Designing a minibinder against a Cytobacillus M67 family metallopeptidase

The surface covered on this metallopeptidase consisted of a methionine-rich helix and neighboring loops bearing aromatic side chains. An 86-residue binder lay across it, mainly using its second and fourth helices. All structures and binding outcomes described here were computed, and none was measured.

Target sequence: MNEIIKHCREDLPYEACGLLSGQHGRNEMMWKIRSTEKSPTSFAMDMKQVSAALSGMKKLSQTMTGMYHSHPSAPPLPSRDDIMNFHYPAAAYFIISFANRKTSVKCFKIIDHKAFQVKFEVIR

Starting binder sequence: SVPELIKLLSDPYAPLSDRQLAAVQREAANLYDSNGKGVSIADIEEFARLTKEKAKVYRERGNKRAAYTLELAVPLLEVTIEVKKQ

Computed backbone of the complex, before any changes:
């Protein structure tokens, strides 16, 4: 979790994004992905880096367990675009918010264009 | 299913509903997770080719959201193809 927040903080004032992989429902590795939009209110993942991360996960015998992106000024709630663009039901979706000079993190499952907040544990 | 999605994607100019766009990405994710189990390399290649074609048309027509949704499915399919070939 600290590495994810560090990446998102380093990319301020722009939204940052990345993928998570692991085994047994645990997020064990972070894959930093460049956003092609360089925007404080939107992101889009670089597909070459997505492809490289997905290949890397297979080489490590891991699965994609999550995705994250940041909101520099918005609350830690998924936007309509977040809900409409991501359809990987097995993966957890993390939003890191820096709104109100506070770092907050919420986790969601996105199913059938609906977001459901879920609890998560930081292990390590 | 992959055969159903191949039929759905056969016309690159036909619009897809939001539910159909989600189904393409969801099936690509399922194939990635299973290393393409139960589906031939040829079918996965056709699925990837048609998905790329549809995404290109959406982007040319200015529908960035639909294009992006389909573009996210492509690396899932392409990595699956490479894994099955090895």
């Amino acid at each position: 979790m600290n590495e994810i927040i560090k990446h998102c903080r380093e990319d301020l004032p722009y939204e940052a994004c990345g993928l998570l992989s692991g085994q047994h429902g645990r997020n064990e590795m972070m894959w930093k992905i460049r956003s092609t939009e360089k925007s404080p209110t939107s992101f889009a993942m670089d597909m070459k880096q997505v492809s490289a991360a997905l290949s890397g996960m297979k080489k490590l015998s891991q699965t994609m367990t999550g995705m994250y992106h940041s909101h520099p000024s918005a609350p830690p709630l998924p936007s309509r675009d977040d809900i409409m663009n991501f359809h990987y039901p097995a993966a957890a979706y993390f939003i890191i918010s820096f709104a109100n000079r506070k770092t907050s993190v919420k986790c969601f499952k996105i199913i059938d264009h609906k977001a459901f907040q879920v609890k998560f544990e930081v292990i390590r | 299913s992959v055969p159903e999605l191949i039929k759905l994607l056969s016309d690159p100019y036909a619009p897809l509903s939001d539910r159909q766009l989600a189904a393409v990405q969801r099936e690509a994710a399922n194939l990635y997770d299973s290393n393409g189990k139960g589906v031939s390399i040829a079918d996965i290649e056709e699925f990837a080719r048609l998905t790329k074609e549809k995404a290109k048309v959406y982007r040319e027509r200015g529908n960035k959201r639909a294009a992006y949704t389909l573009e996210l499915a492509v690396p899932l399919l392409e990595v699956t193809i490479e894994v099955k070939k090895q």

Each step was compared with the parent sequence, the best design up to that point. Mutated residues belong to the binder, and the partners they contact belong to the target.

Step 1. In P3R/E53I/T69I, Pro3 and Glu53 had no stable target contacts, while Thr69 grazed Met84, Asn85 and His87. The mutant came out ahead in the prediction and became the parent sequence. Only Ile69 reached the target, packing against Asn85. Its larger nonpolar side chain may have fitted more snugly, although the distant mutations could also have contributed.

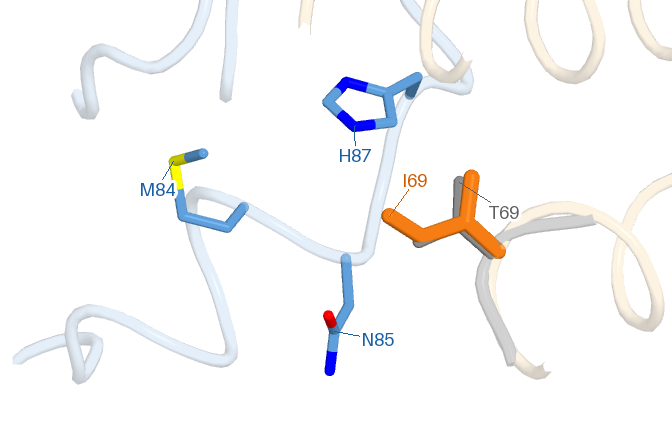
T69I near the target's Met84, Asn85 and His87, with the old side chain gray, the new one orange and target residues blue. Each close-up shows one of several predicted models, with close polar atoms joined by dashes; the text counts only contacts that most of the models share.

Step 2. Y68L/V79L replaced Tyr68, which lay against Ala44, Met47, Asn85 and Phe86 and hydrogen-bonded to the Met45 backbone, and Val79, which touched Leu54 and Ser55. Computed binding went down sharply. The binder could not be placed reliably, perhaps because leucine lacks tyrosine's reach and hydroxyl.

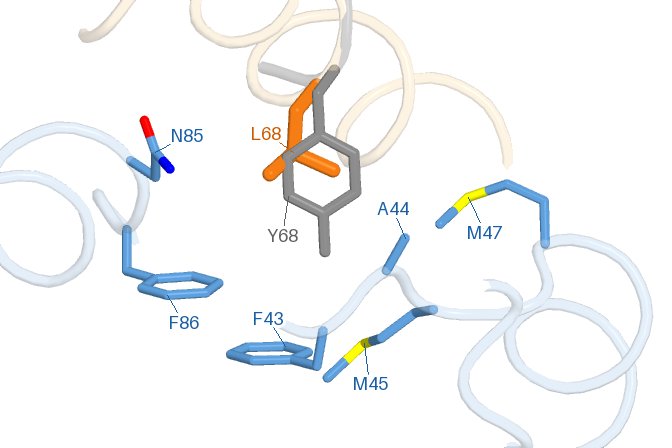
Y68L near the target's Ala44, Met45, Met47, Asn85 and Phe86.

Step 3. D33T/R65L/E71M altered Asp33, which packed against and hydrogen-bonded to Tyr88, and Glu71, which brushed Met47. Arg65 had touched Met84 and formed a salt bridge with Asp81, close to the like-charged Arg80. The mutant underperformed badly in silico. All three replacements only skimmed the target, so the lost polar interactions were a likely cause.

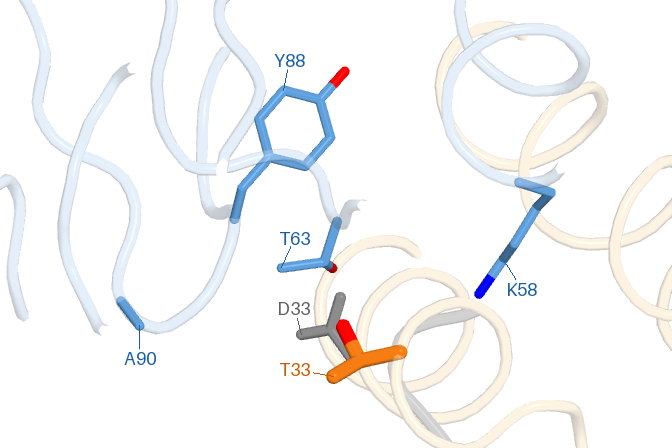
D33T near the target's Lys58, Thr63 and Tyr88.

Step 4. Y68L/I69M/L76I changed the tyrosine beside Met45 and Met47, Ile69 on Asn85, and Leu76 on Leu54 and Tyr88. Predicted binding was greatly reduced. Met69 and Ile76 kept their predecessors' partners, but Leu68 retained only Asn85, and the binder's Asp33 let go of Tyr88. Removing the tyrosine probably mattered most.

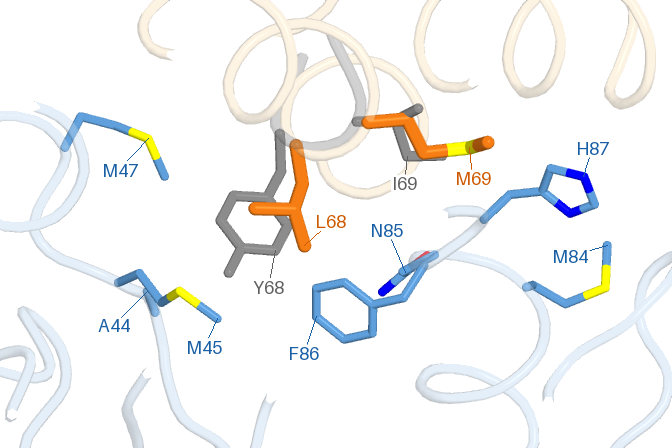
Y68L/I69M near the target's Met45, Met47, Asn85 and Phe86.

Step 5. A22Y/R26Y/D33N acted on helix 2, where Ala22 met His87, Arg26 met Pro89 and Asp33 held Tyr88. This design came out far behind in the prediction. Tyr22 added contacts with Met84 and His113, and Tyr26 stayed on Pro89, but Asn33 moved to Thr63. The added bulk apparently did not make up for losing the aspartate's grip.

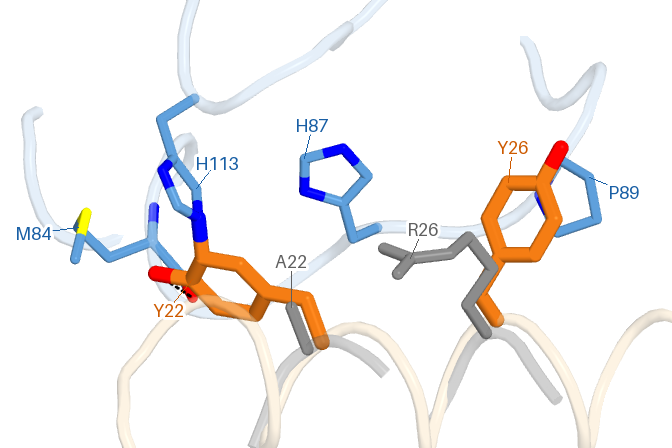
A22Y/R26Y near the target's Met84, His87, Pro89 and His113.

Step 6. N35H/I69V/L72N replaced Asn35, hydrogen-bonded to Lys58, along with Ile69 on Asn85 and Leu72 on Met47 and Phe86. Computed binding fell steeply, and no dependable arrangement of the complex emerged. Burying a polar amide against methionine and phenylalanine is costly, which made Asn72 a plausible culprit.

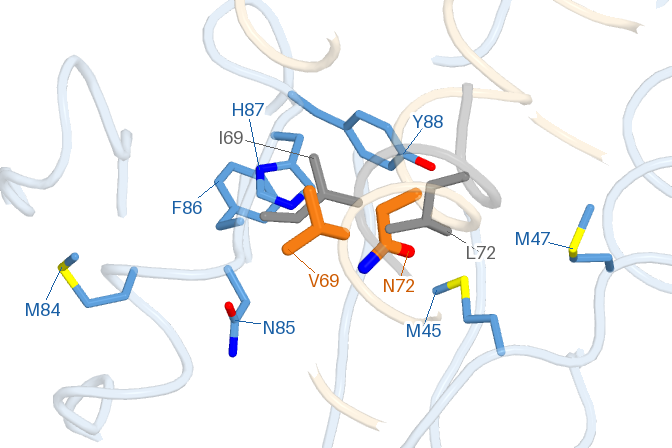
L72N/I69V near the target's Met47, Asn85 and Phe86.

Step 7. R19K/R65K/L72I made conservative exchanges at Arg19, which grazed His113, Arg65, which paired with Asp81, and Leu72, which rested on Met47 and Phe86. Predicted binding was essentially unchanged, and the parent sequence was kept. Lys65 preserved the salt bridge, while Ile72 kept the leucine's partners and added Met45. Conserving charge and nonpolar character seemed sufficient.

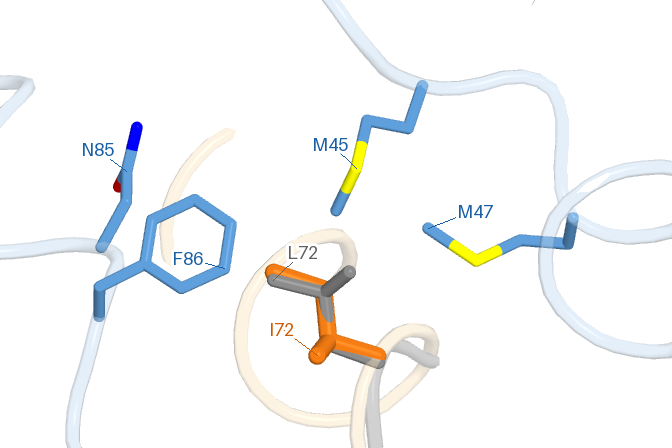
L72I near the target's Met45, Met47 and Phe86.

Step 8. Y68R/P75V/V79A removed the tyrosine bonded to Met45, Pro75 from Val50 and Ser51, and Val79 from Leu54 and Ser55. The mutant underperformed in silico. The binder shifted, bringing Arg68 onto Phe43 and both Val75 and Ala79 onto Met64. That movement suggested a lost anchor and made the individual mutations hard to judge.

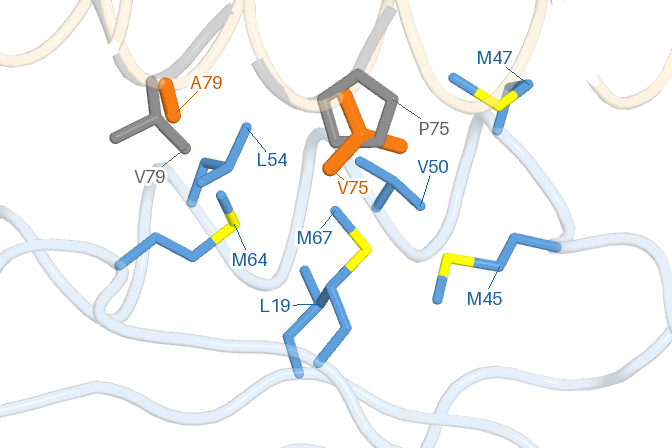
P75V/V79A, with the old binder laid onto the new pose, near the target's Met47, Val50, Leu54 and Met64.

Step 9. In R26I/P75D, the original residues lay against Pro89 and against Val50 and Ser51, respectively. Predicted binding was much reduced. Ile26 kept Pro89 and added His87, but Asp75 pressed on Met47 and Val50, where its charge was probably poorly accommodated. The binder's Arg65 also lost its salt bridge.

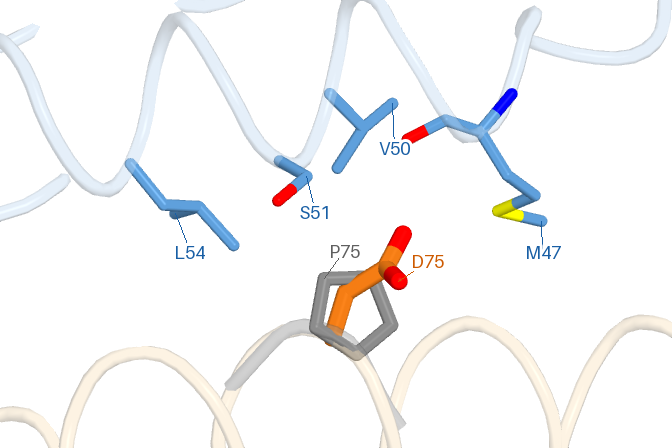
P75D near the target's Met47, Val50 and Ser51.

Step 10. A22N/D33I changed the alanine on His87 and the aspartate bonded to Tyr88. Computed binding went down. Asn22 still met His87, whereas Ile33 left Tyr88 and only brushed Lys58, Thr63 and Pro89. Isoleucine cannot accept a side-chain hydrogen bond, which probably contributed.

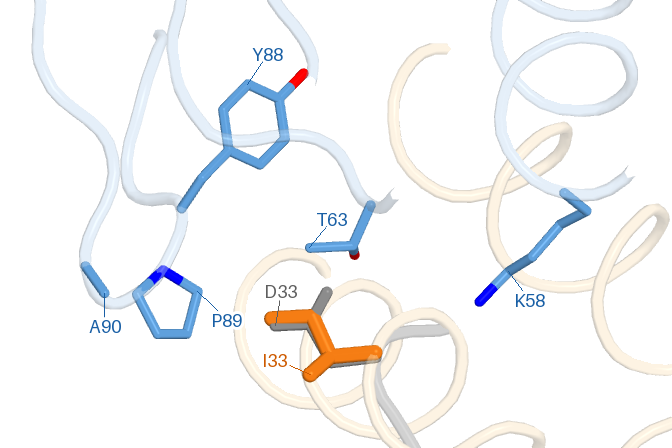
D33I near the target's Lys58, Thr63, Tyr88 and Pro89.

Step 11. R26I/L76F replaced the arginine on Pro89 and the leucine on Leu54 and Tyr88. The prediction put the mutant about level with the parent sequence, which was retained. Ile26 moved to His87, and Phe76 added Met64 to the existing partners. The patch evidently had room for a ring, and the tolerance of Ile26 pointed further toward Asp75 as the problem in step 9.

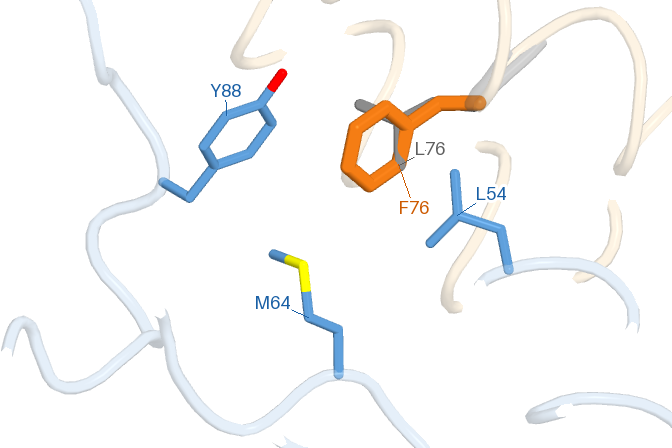
L76F near the target's Leu54, Met64 and Tyr88.

Step 12. R26Y/D33N/N35T altered the residues contacting Pro89, Tyr88 and Lys58, respectively. The design came out behind in the prediction. Tyr26 stayed on Pro89 and gained a backbone hydrogen bond with His87, and Thr35 kept the bond to Lys58. Asn33, however, turned to Thr63 and the Met64 backbone, apparently a poor exchange for Tyr88.

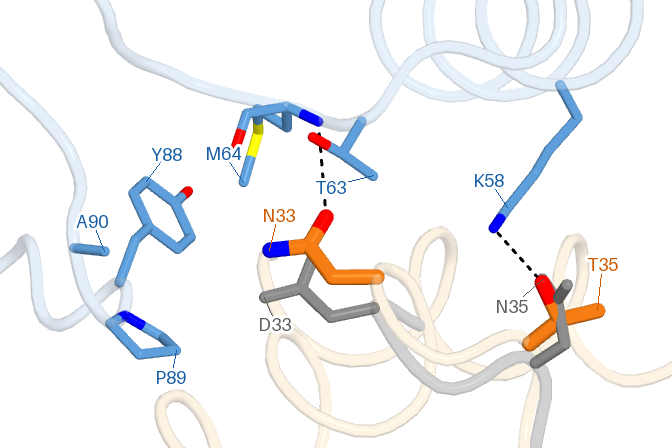
D33N/N35T near the target's Lys58, Thr63, Met64 and Tyr88.

Step 13. Y68L/V83K replaced the tyrosine bridging Met47 and Asn85 and the valine against Lys58. It underperformed by a wide margin in silico. Leu68 again held only Asn85, while Lys83 made scant contact with Lys58. Charge repulsion may have compounded the loss of the ring.

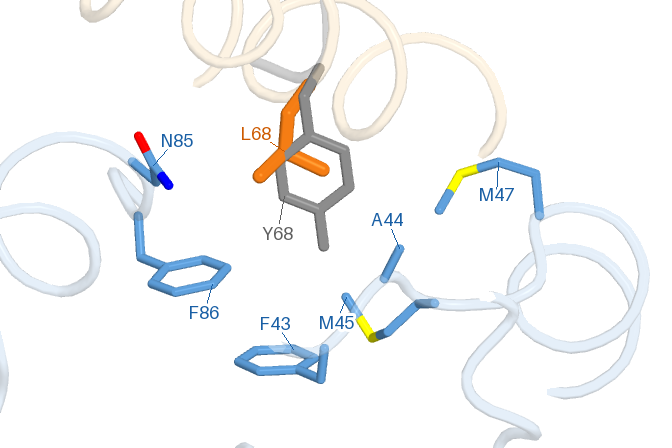
Y68L near the target's Ala44, Met45, Met47, Asn85 and Phe86.

Step 14. Q25R/Y68D/E71N changed Gln25, hydrogen-bonded to the backbones of Asn85 and His87, together with Tyr68 and Glu71, both beside Met47. Computed binding dropped heavily. Arg25 lost the His87 hydrogen bond, Asn71 remained marginal, and Asp68 made no lasting contact. A short, charged side chain was presumably unable to fill the tyrosine's place.

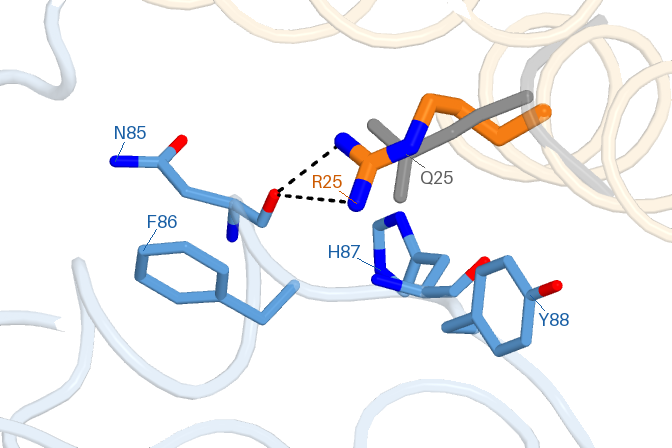
Q25R near the target's Asn85 and His87.

Step 15. Q25M/R65I replaced the glutamine bonded to the Asn85 and His87 backbones and the arginine paired with Asp81. Predicted binding was strongly reduced. Met25 still lay against His87 but formed no hydrogen bonds, and Ile65 hardly reached the target. Both positions probably depended on polar groups.

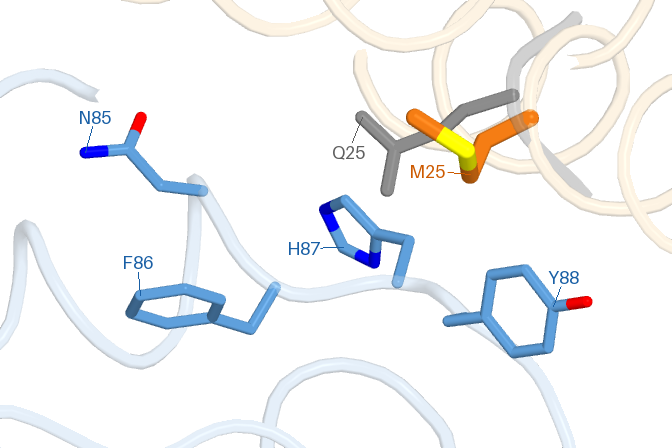
Q25M near the target's Asn85 and His87.

Step 16. L72F/P75V changed the leucine on Met47 and Phe86 and the proline on Val50 and Ser51. The mutant outperformed the parent sequence in silico and took its place. Phe72 extended the packing to Met45, Val50 and Met64, and Val75 added Met47. Together they probably filled the nonpolar patch better, and removing proline may have steadied helix 4. The binder's Gln25 lost its bond to Asn85, and its Arg65 now rested on that residue.

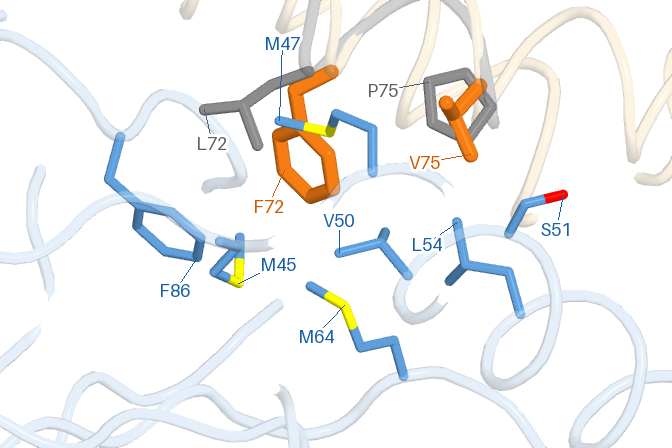
L72F/P75V near the target's Met45, Met47, Val50, Ser51, Met64 and Phe86.

Step 17. Y32F/L76E altered Tyr32, which lay on Leu54 and Lys58 and hydrogen-bonded to the Leu54 backbone, and Leu76, which touched Leu54 and Tyr88. Computed binding declined. Phe32 kept the packing but lost the hydroxyl's bond. Glu76 bonded to Tyr88 while the binder's Asp33 ceased to do so. Either the missing hydroxyl or a charge beside Leu54 could have been responsible.

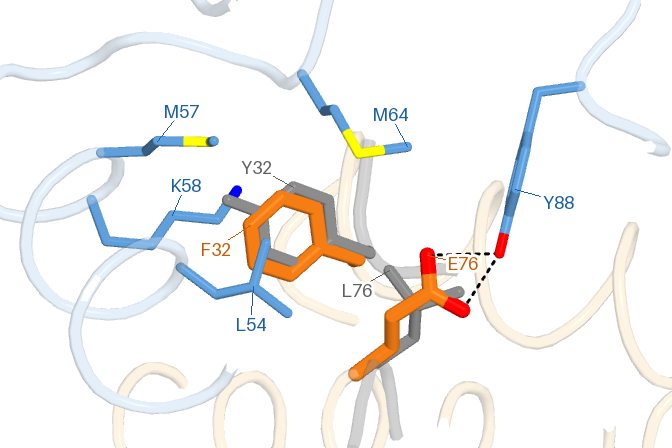
Y32F/L76E near the target's Leu54, Lys58 and Tyr88.

Step 18. D33N/R65Q/I69L replaced the aspartate on Tyr88 and the arginine and isoleucine on Asn85. The mutant came out well behind in the prediction. Asn33 still hydrogen-bonded to Tyr88, Gln65 bonded to Asp81 and Leu69 stayed on Asn85, so these contacts explained little. The lost charges may have mattered, as may the parting of the binder's Phe72 from Met45 and Phe86.

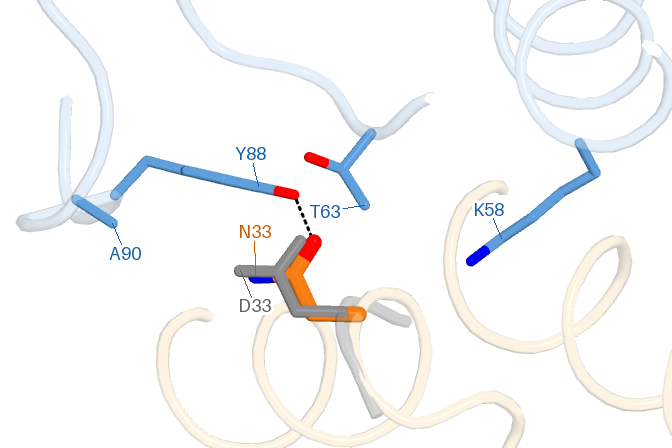
D33N near the target's Thr63 and Tyr88.

Step 19. Y68R/V79A removed the tyrosine bonded to Met45 and the valine on Leu54. Predicted binding was severely reduced, and the binder found no reliable position. The improved packing from step 16 apparently could not compensate for losing both residues.

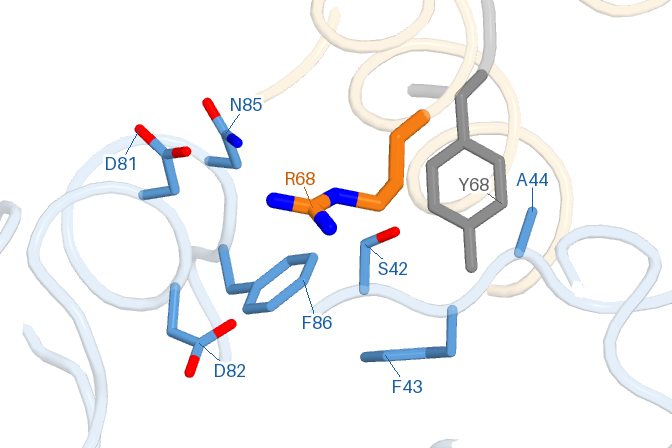
Y68R near the target's Phe43, Ala44, Asn85 and Phe86.

The best design was that of step 16, which carried P3R/E53I/T69I/L72F/P75V. It came out far ahead of the starting binder in the prediction, with a confidently modelled interface.

Final binder sequence: SVRELIKLLSDPYAPLSDRQLAAVQREAANLYDSNGKGVSIADIEEFARLTKIKAKVYRERGNKRAAYILEFAVVLLEVTIEVKKQ

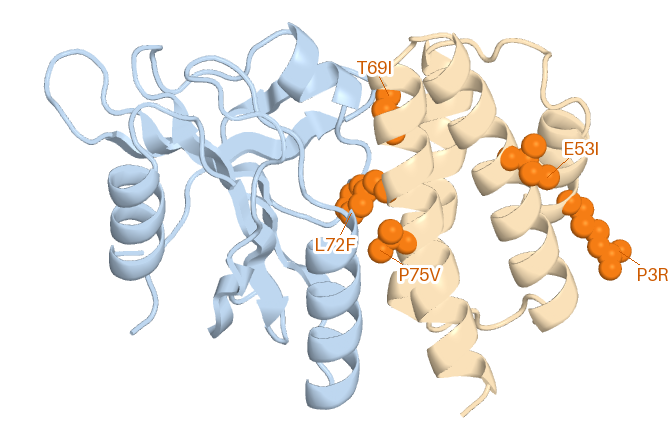
The final complex, with the target pale blue, the binder pale orange and side chains that differ from the start shown as orange spheres.

The predictions favored a nonpolar face on the binder's helix 4: Phe72 and Val75 over the target's Met47 and Val50, leucine or phenylalanine at 76 against its Leu54 and Tyr88, and Ile69 against its Asn85. They also favored keeping the binder's Tyr68, whose ring packs while its hydroxyl bonds to the target's Met45 backbone. Around this core, they preferred the binder's Gln25 at the His87 backbone, Tyr32 at Leu54, Asp33 at Tyr88, and arginine or lysine at 65. Because mutations came in groups, these preferences remain inferences. The changes to avoid, by the same predictions, were replacing the binder's Tyr68 or Asp33, removing the positive charge at 65, and placing polar or acidic side chains at 72, 75 or 76.